A phenylalanine on a loop of the target, a cysteine methyltransferase from Actinomycetota, is the only aromatic residue at the site our 80-residue minibinder covers. Every structure and outcome described here is computed, not measured.

Target sequence: MLESGRAEQIISRVRAVPAGFVSTYGDLCPGAPRAAGRALAECEDPSLPWQRIVRADGSLAKGSRQRRLLIAEGVPFRGRRVEMDVARVPAEALDQLASDLEHADPARGTR

Starting binder: MDPEEILENMSDEEFMELLEAMEKSKSFSKKQKLKARMLRRLIKKYGSGSVKMAKLILLFDVKKDPKYKEKFLREVKKQQ

Co-folded model of the target and the binder:
Amino acid sequence: MLESGRAEQIISRVRAVPAGFVSTYGDLCPGAPRAAGRALAECEDPSLPWQRIVRADGSLAKGSRQRRLLIAEGVPFRGRRVEMDVARVPAEALDQLASDLEHADPARGTR
Amino acid sequence: MDPEEILENMSDEEFMELLEAMEKSKSFSKKQKLKARMLRRLIKKYGSGSVKMAKLILLFDVKKDPKYKEKFLREVKKQQ
Repeated sequence: MLESGRAEQIISRVRAVPAGFVSTYGDLCPGAPRAAGRALAECEDPSLPWQRIVRADGSLAKGSRQRRLLIAEGVPFRGRRVEMDVARVPAEALDQLASDLEHADPARGTR
Repeated sequence: MDPEEILENMSDEEFMELLEAMEKSKSFSKKQKLKARMLRRLIKKYGSGSVKMAKLILLFDVKKDPKYKEKFLREVKKQQ
């Protein structure tokens, strides 16, 4: 029950990250970034913007496929890593953005 | 002056003009200019429904850096 509620909150935060920007696993679940990774891996929604979640140093867990998706969205890179100073949406902003989407229409945030 | 209050009271048009001015100003760093461009792209792609999101993203950057806050306030004053 509590685990399920945490996963729902993590997924709500992922949906709030707009195209052209990224957040980290720690931004999704502070103190427990592996829980964020598990929630992403277990989510069966094909529209989930999983590519927008990166490691804290801007490195990519899913390699070249993730890189190609992010470049297509306009995410800036410095070498192999996302330029986090510019592209990162911080945890504080994610909570407010996710709250604004309380009626949970994923297409609304991406329109 | 409080950046949050300033941004909340800006119209969509005023905010887009601010982002454009920030992008063109020599007072802002290359990364700050790139951020302004990215926020303009976000609003152009998603329309007026994304303006609140873009304002929030900018606000958190501005609040964390006193020098950036000072430049932001100076630029807002120029727009008035």

That phenylalanine is the target's F21, part of a nonpolar patch with P18, P76, V86 and V89. The binder's third helix lays L34, M38, L39 and L42 across this patch, while its K31 forms salt bridges with the target's E83 and D85. From the fourth helix, I57 also meets the patch, and K52, M53, L56 and F60 face the target helix running from E92 to D100. Each trial makes its swaps in the best design so far and is judged against it.

## Trial 1: M53Q

For the M53Q variant, we'd expect stronger binding than for the starting design. The binder's methionine touches the target's P18 and L97, whereas glutamine keeps only L97. Some contacts elsewhere also disappear, so the contacts don't explain the gain, though the position evidently accepts a polar side chain. We keep Q53.

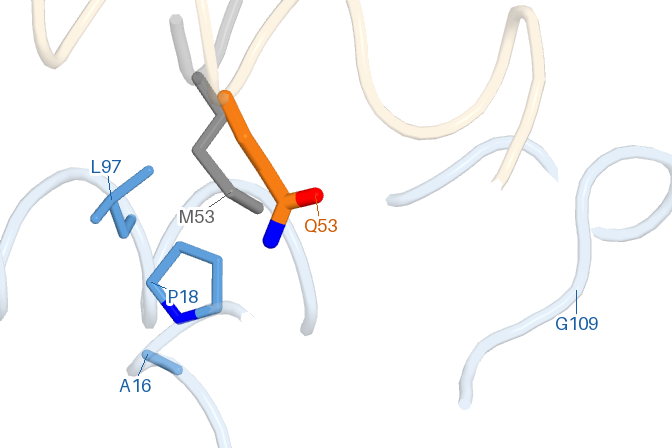
M53Q near the target's P18 and L97, with the old side chain gray, the new one orange and target residues blue. Throughout, dashed lines are the polar contacts of just the one model drawn; a bond that most other predictions lack is treated as absent in the text.

## Trial 2: L42N, F60Y and K64I

Under L42N, F60Y and K64I, the interface is predicted to weaken. N42 trades leucine's contact with target P18 for one with F21 and a hydrogen bond to the A19 backbone. Y60 adds target P90, and I64 grazes E92. Meanwhile, the binder's K31 and K35 lose contacts around target V86 and F21. No single swap can be blamed, and we keep none.

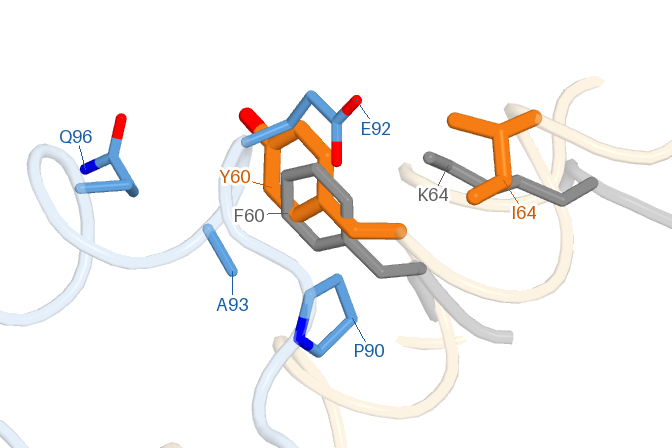
F60Y and K64I beside the target's P90, E92, A93 and Q96.

## Trial 3: L56I

The L56I substitution enhances predicted affinity. Both side chains rest against the target's Q96 and L97, so the partners are unchanged. Isoleucine has the same size and nonpolar character as leucine but branches nearer the backbone, and may simply fit this surface better. I56 joins Q53 in the best design so far.

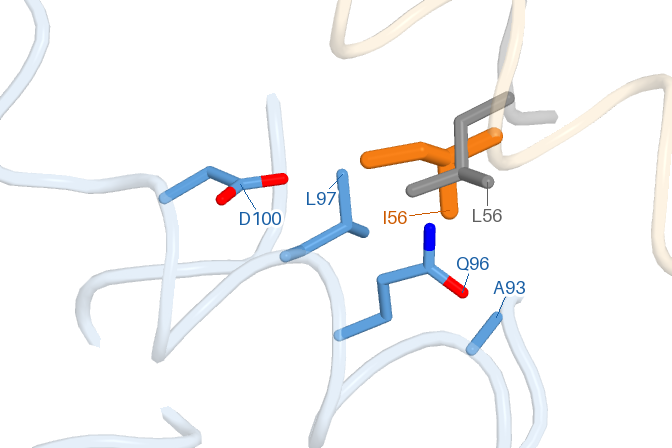
L56I with the target's A93, Q96, L97 and D100.

## Trial 4: D12K, L42Y and I56R

With D12K, L42Y and I56R, we'd expect much weaker binding. Position 12 makes no lasting contact either way. Y42 adds target F21 to P18, and R56 gains a salt bridge with target D100, but the binder's I57 loses P18 and V89. The larger side chains may push I57 off the patch, a cost the new contacts don't repay. We discard the set.

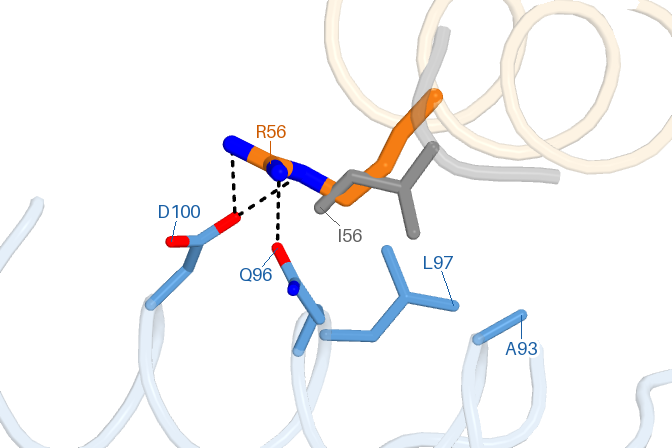
I56R with the target's Q96, L97 and D100.

## Trial 5: K26S

Under K26S, the modelled interface becomes neither stronger nor weaker. This binder residue sits in a loop, and neither lysine nor serine holds on to the target, which probably explains the indifference. K26 stays.

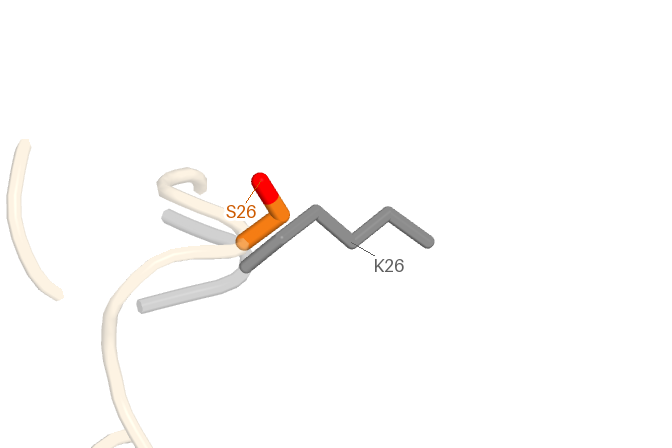
K26S, with no target residue near enough to draw.

## Trial 6: E4D, K31E and F60H

Together, E4D, K31E and F60H sharply reduce predicted affinity. D4 gives up a faint contact with target Q96. E31 puts a negative charge beside the target's D85, where lysine was complementary. H60 keeps target A93 and gains P90 but loses E92 and Q96. Repulsion and the smaller, more polar ring are both plausible causes, and we drop all three swaps.

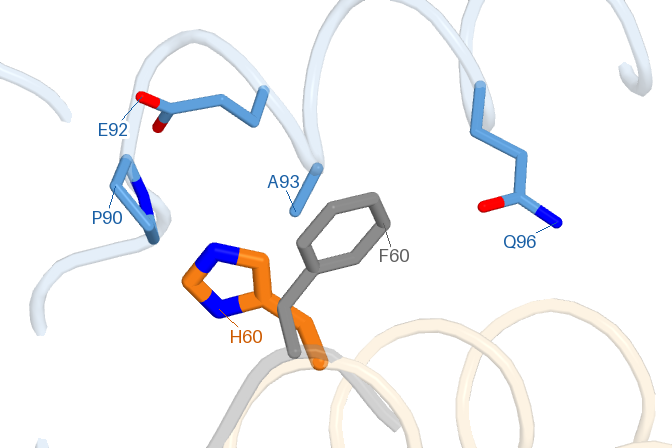
F60H against the target's P90, E92, A93 and Q96.

## Trial 7: D12I

For the D12I variant, binding should be on par with the best design so far, according to the prediction. Neither side chain, on the binder's second helix, engages the target steadily. A nonpolar group has little to offer without a partner to bury it against, so D12 remains.

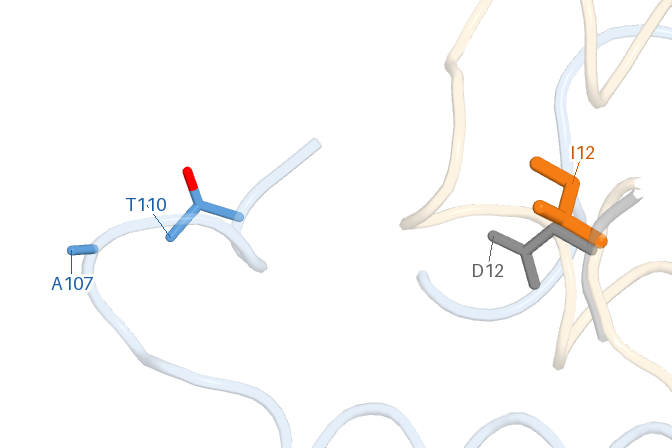
D12I, with the target's A107 and T110 nearby.

## Trial 8: S48L, Q53F and I56T

Under S48L, Q53F and I56T, the computed interface weakens. Position 48 stays out of contact. F53 adds the target's P18 and V89, while the smaller T56 leaves Q96 and L97 for A93. The binder's Y46 gains contacts at target P18 and A19, but I57 loses P18 and F21. The new ring may be crowding I57, or threonine may cover too little. None is kept.

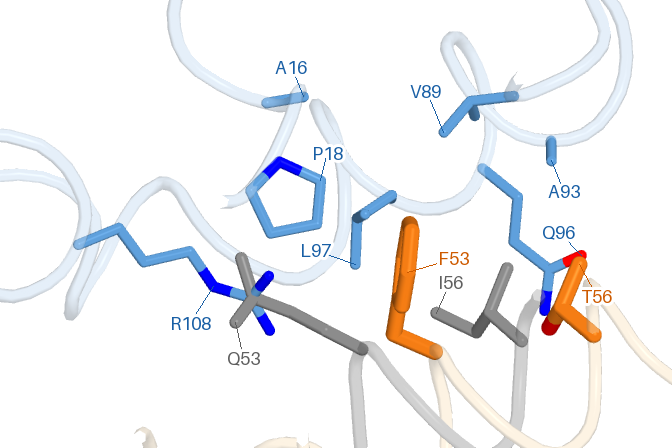
Q53F and I56T among the target's P18, V89, A93, Q96 and L97.

## Trial 9: E4N, Q53E and D61S

The combination of E4N, Q53E and D61S is predicted to enhance affinity. Neither N4 nor S61 has a steady partner on the target. E53 retains glutamine's contact with target L97 and forms salt bridges with R108 and R111, and the binder's Y46 now lies against R111 too. Matching these arginines with an acid is the likeliest explanation, although Q53E is not tested alone. All three swaps carry forward.

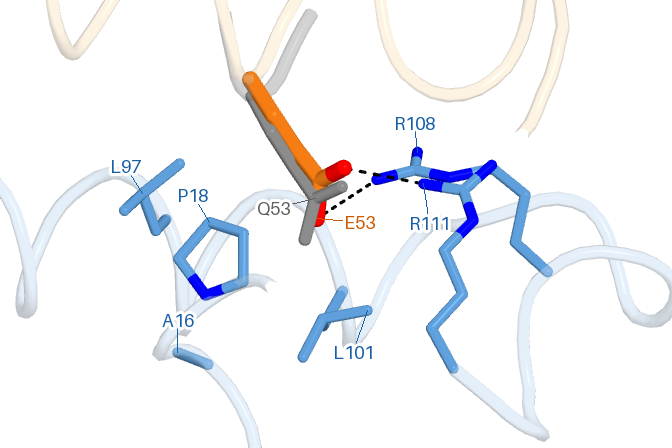
Q53E with the target's L97, R108 and R111.

## Trial 10: L39E, L42S and I57R

With L39E, L42S and I57R, we'd expect far weaker binding. The original binder residues cover the nonpolar patch: L39 meets target F21, L42 meets P18, and I57 meets both along with V89. With charged or polar replacements, the binder can no longer be placed reliably, so there are no new contacts to read. Such groups are costly to bury against hydrocarbon, which may be why. We reject the set.

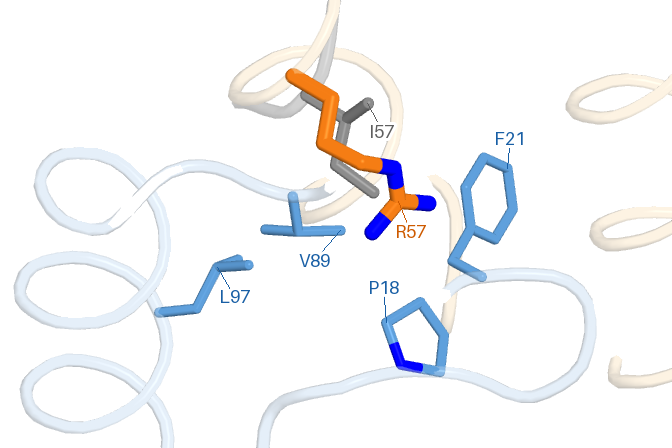
I57R beside the target's P18, F21, V89 and L97.

## Trial 11: S50E

Under S50E, the predicted strength of the interface holds level. The binder's serine only brushes target R111, whereas glutamate forms salt bridges with R108 and R111. The binder's E53 already pairs with those arginines, so another acid may have little to add. S50 stays.

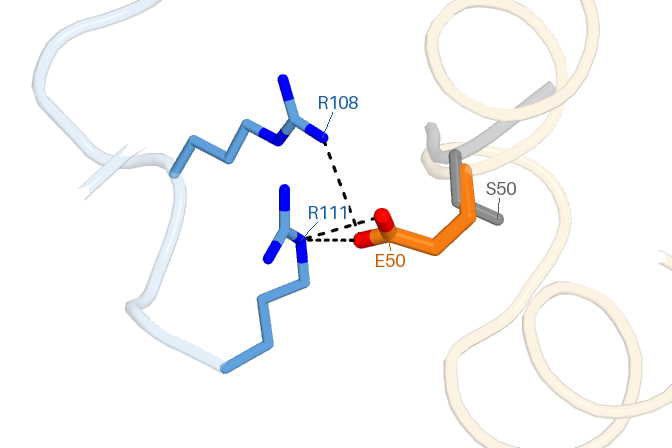
S50E next to the target's R108 and R111.

## Trial 12: R41K, K55R and I57A

The R41K, K55R and I57A substitutions greatly reduce predicted affinity. The first two conserve charge at binder positions with little or no target contact. A57 still touches target F21 but cannot reach P18 or V89, and the binder's M38 loses F21 and A87. The lost bulk at 57 is the main suspect, though it is not isolated here. We keep none of them.

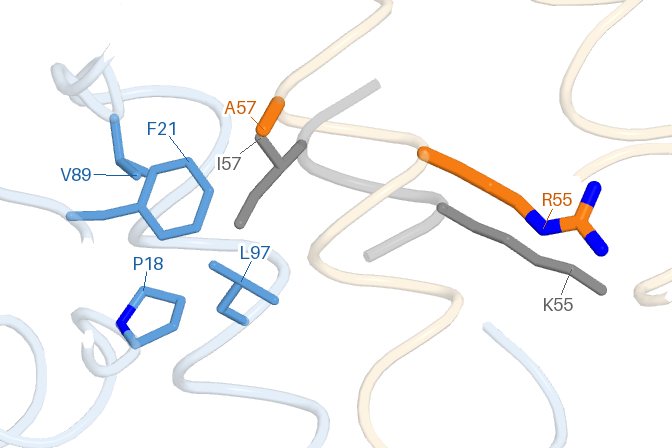
I57A and K55R, with the target's P18, F21, V89 and L97.

## Trial 13: I57S

For the I57S variant, we'd expect binding to be much weaker. Isoleucine spans the target's P18, F21 and V89, and with a small, polar serine in its place no dependable binding position emerges. This lone swap shows how much the model relies on I57, and suggests that the arginine and alanine tried here also contributed to those losses. I57 stays.

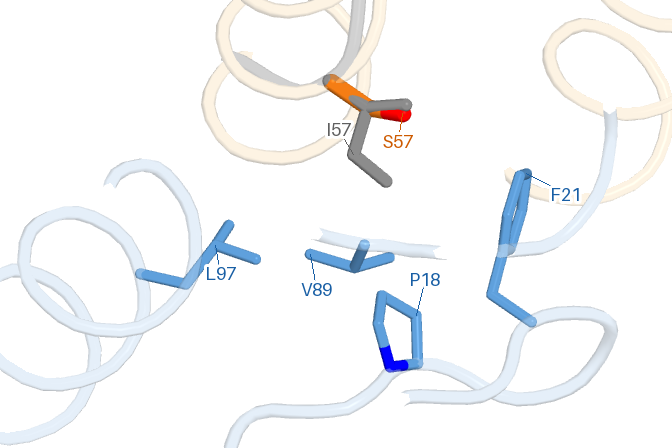
I57S laid onto the earlier design's pose, with the target's P18, F21, V89 and L97.

## Trial 14: K52Y

Under K52Y, the interface is predicted to be about as strong as before. The binder's lysine forms a salt bridge with target D100. Tyrosine instead hydrogen-bonds to Q96 and D100 and leans on L97. The two arrangements seem to be worth about the same, and we retain K52.

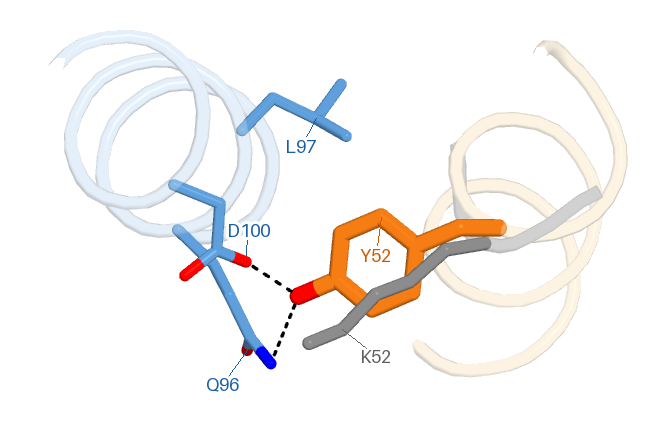
K52Y facing the target's Q96, L97 and D100.

## Trial 15: I56A

The I56A substitution reduces predicted affinity. The binder's isoleucine sits snugly against the target's A93, Q96 and L97, which alanine's methyl group only skims. This position appears to need enough nonpolar bulk to reach the target helix, though leucine and isoleucine have shown that shape matters too. I56 stays.

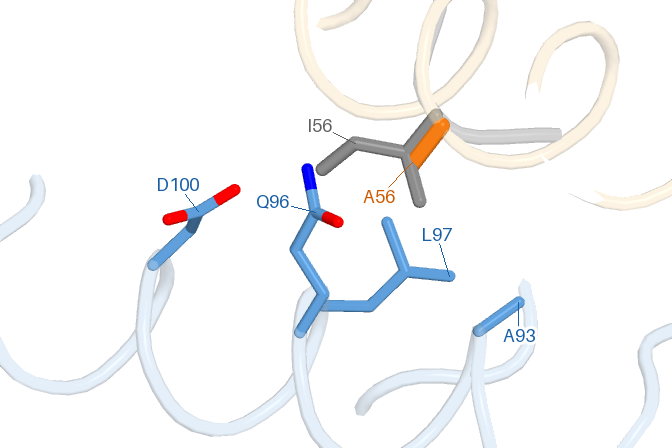
I56A opposite the target's A93, Q96 and L97.

## Trial 16: G49Y

With G49Y, we'd expect binding to match the best design so far. The binder's glycine makes a backbone hydrogen bond to target R108. Tyrosine loses that bond but lies against A104 and R108, apparently an even exchange. We leave G49 in place.

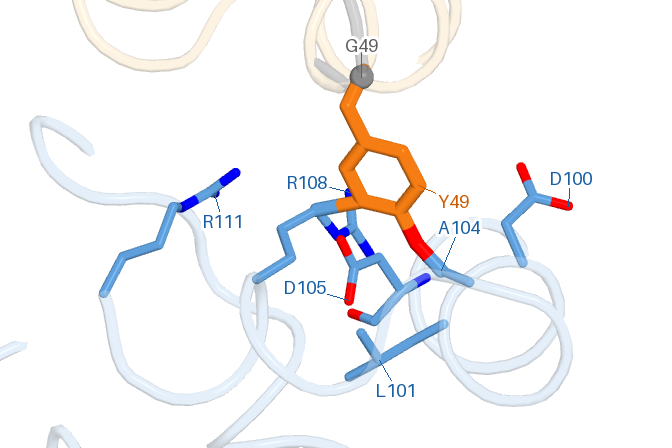
G49Y near the target's A104, D105, R108 and R111.

## Trial 17: G49A

Under G49A, the modelled interface is again no stronger and no weaker. Alanine also replaces the backbone hydrogen bond with simple contact against target R108. Since a methyl group does as well as a ring, side-chain size seems to matter little at this binder position. G49 remains.

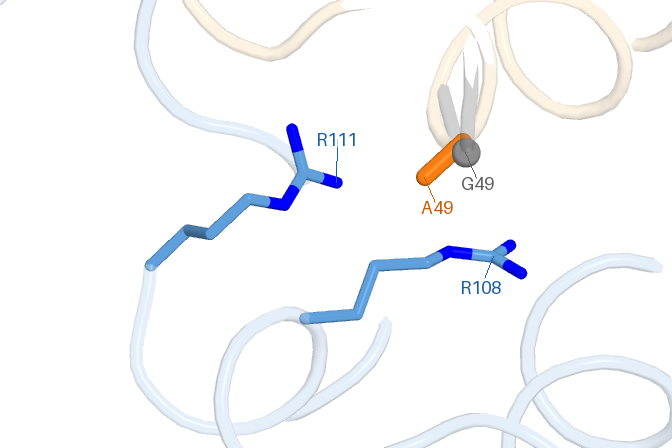
G49A beside the target's R108 and R111.

## Trial 18: R41Q

The R41Q substitution is predicted to be neutral for affinity. The binder's arginine makes only glancing contact with target G74, and glutamine makes none that lasts. Neither that contact nor the positive charge seems important, and R41 stays.

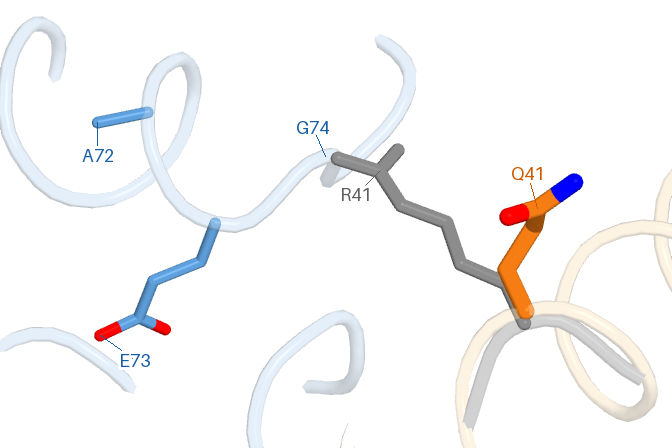
R41Q near the target's A72, E73 and G74.

## Trial 19: E53Y, I56Q and F60N

For the variant with E53Y, I56Q and F60N, we'd expect far weaker binding. The swaps remove the acid paired with target R108 and R111, and put polar amides where nonpolar side chains covered E92, A93, Q96 and L97. The model finds no trustworthy arrangement for the complex. Much of the fourth helix's binding face changes at once, so we cannot apportion the loss, and we discard the set.

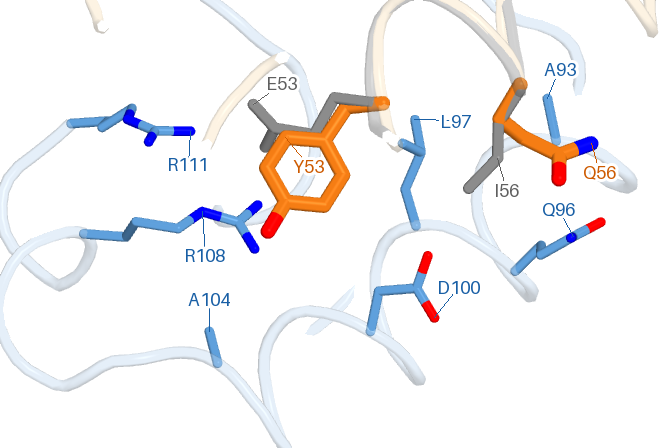
E53Y and I56Q laid onto the earlier design's pose, with the target's Q96, L97, R108 and R111.

The best design overall comes from trial 9 and differs from the start by E4N, M53E, L56I and D61S. Its interface is modelled with confidence, and it is predicted to bind far better than the starting design.

Final binder: MDPNEILENMSDEEFMELLEAMEKSKSFSKKQKLKARMLRRLIKKYGSGSVKEAKIILLFSVKKDPKYKEKFLREVKKQQ

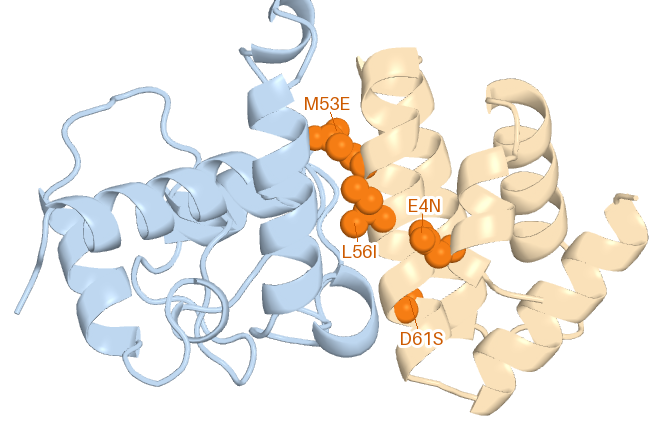
The final complex, with the target pale blue, the binder pale orange and the side chains that differ from the start as orange spheres.

## What this target wants

The predictions favor a nonpolar core over the target's P18, F21 and V89. Binder I57 is its best-supported member, since every variant replacing it fares far worse. L34, M38, L39 and L42 extend the cover across the patch, though none is tested alone. Along the target's E92 to L97, the models prefer isoleucine at binder position 56 to leucine or alanine, and no variant replacing the neighboring F60 does as well.

Around that core, the favored design matches charges: binder K31 faces target E83 and D85, K52 faces D100, and E53 faces R108 and R111. Tyrosine serves equally at 52, a further acid at 50 adds no predicted benefit, and binder positions 12, 26, 41 and 49 tolerate the single swaps tried.

The predictions argue against small or polar residues at 56 and 57 and, less directly, against an acid at 31 or an aromatic ring at 53. They also discourage trading the core's fit for extra contacts, since variants that gain new partners while loosening I57 come out behind.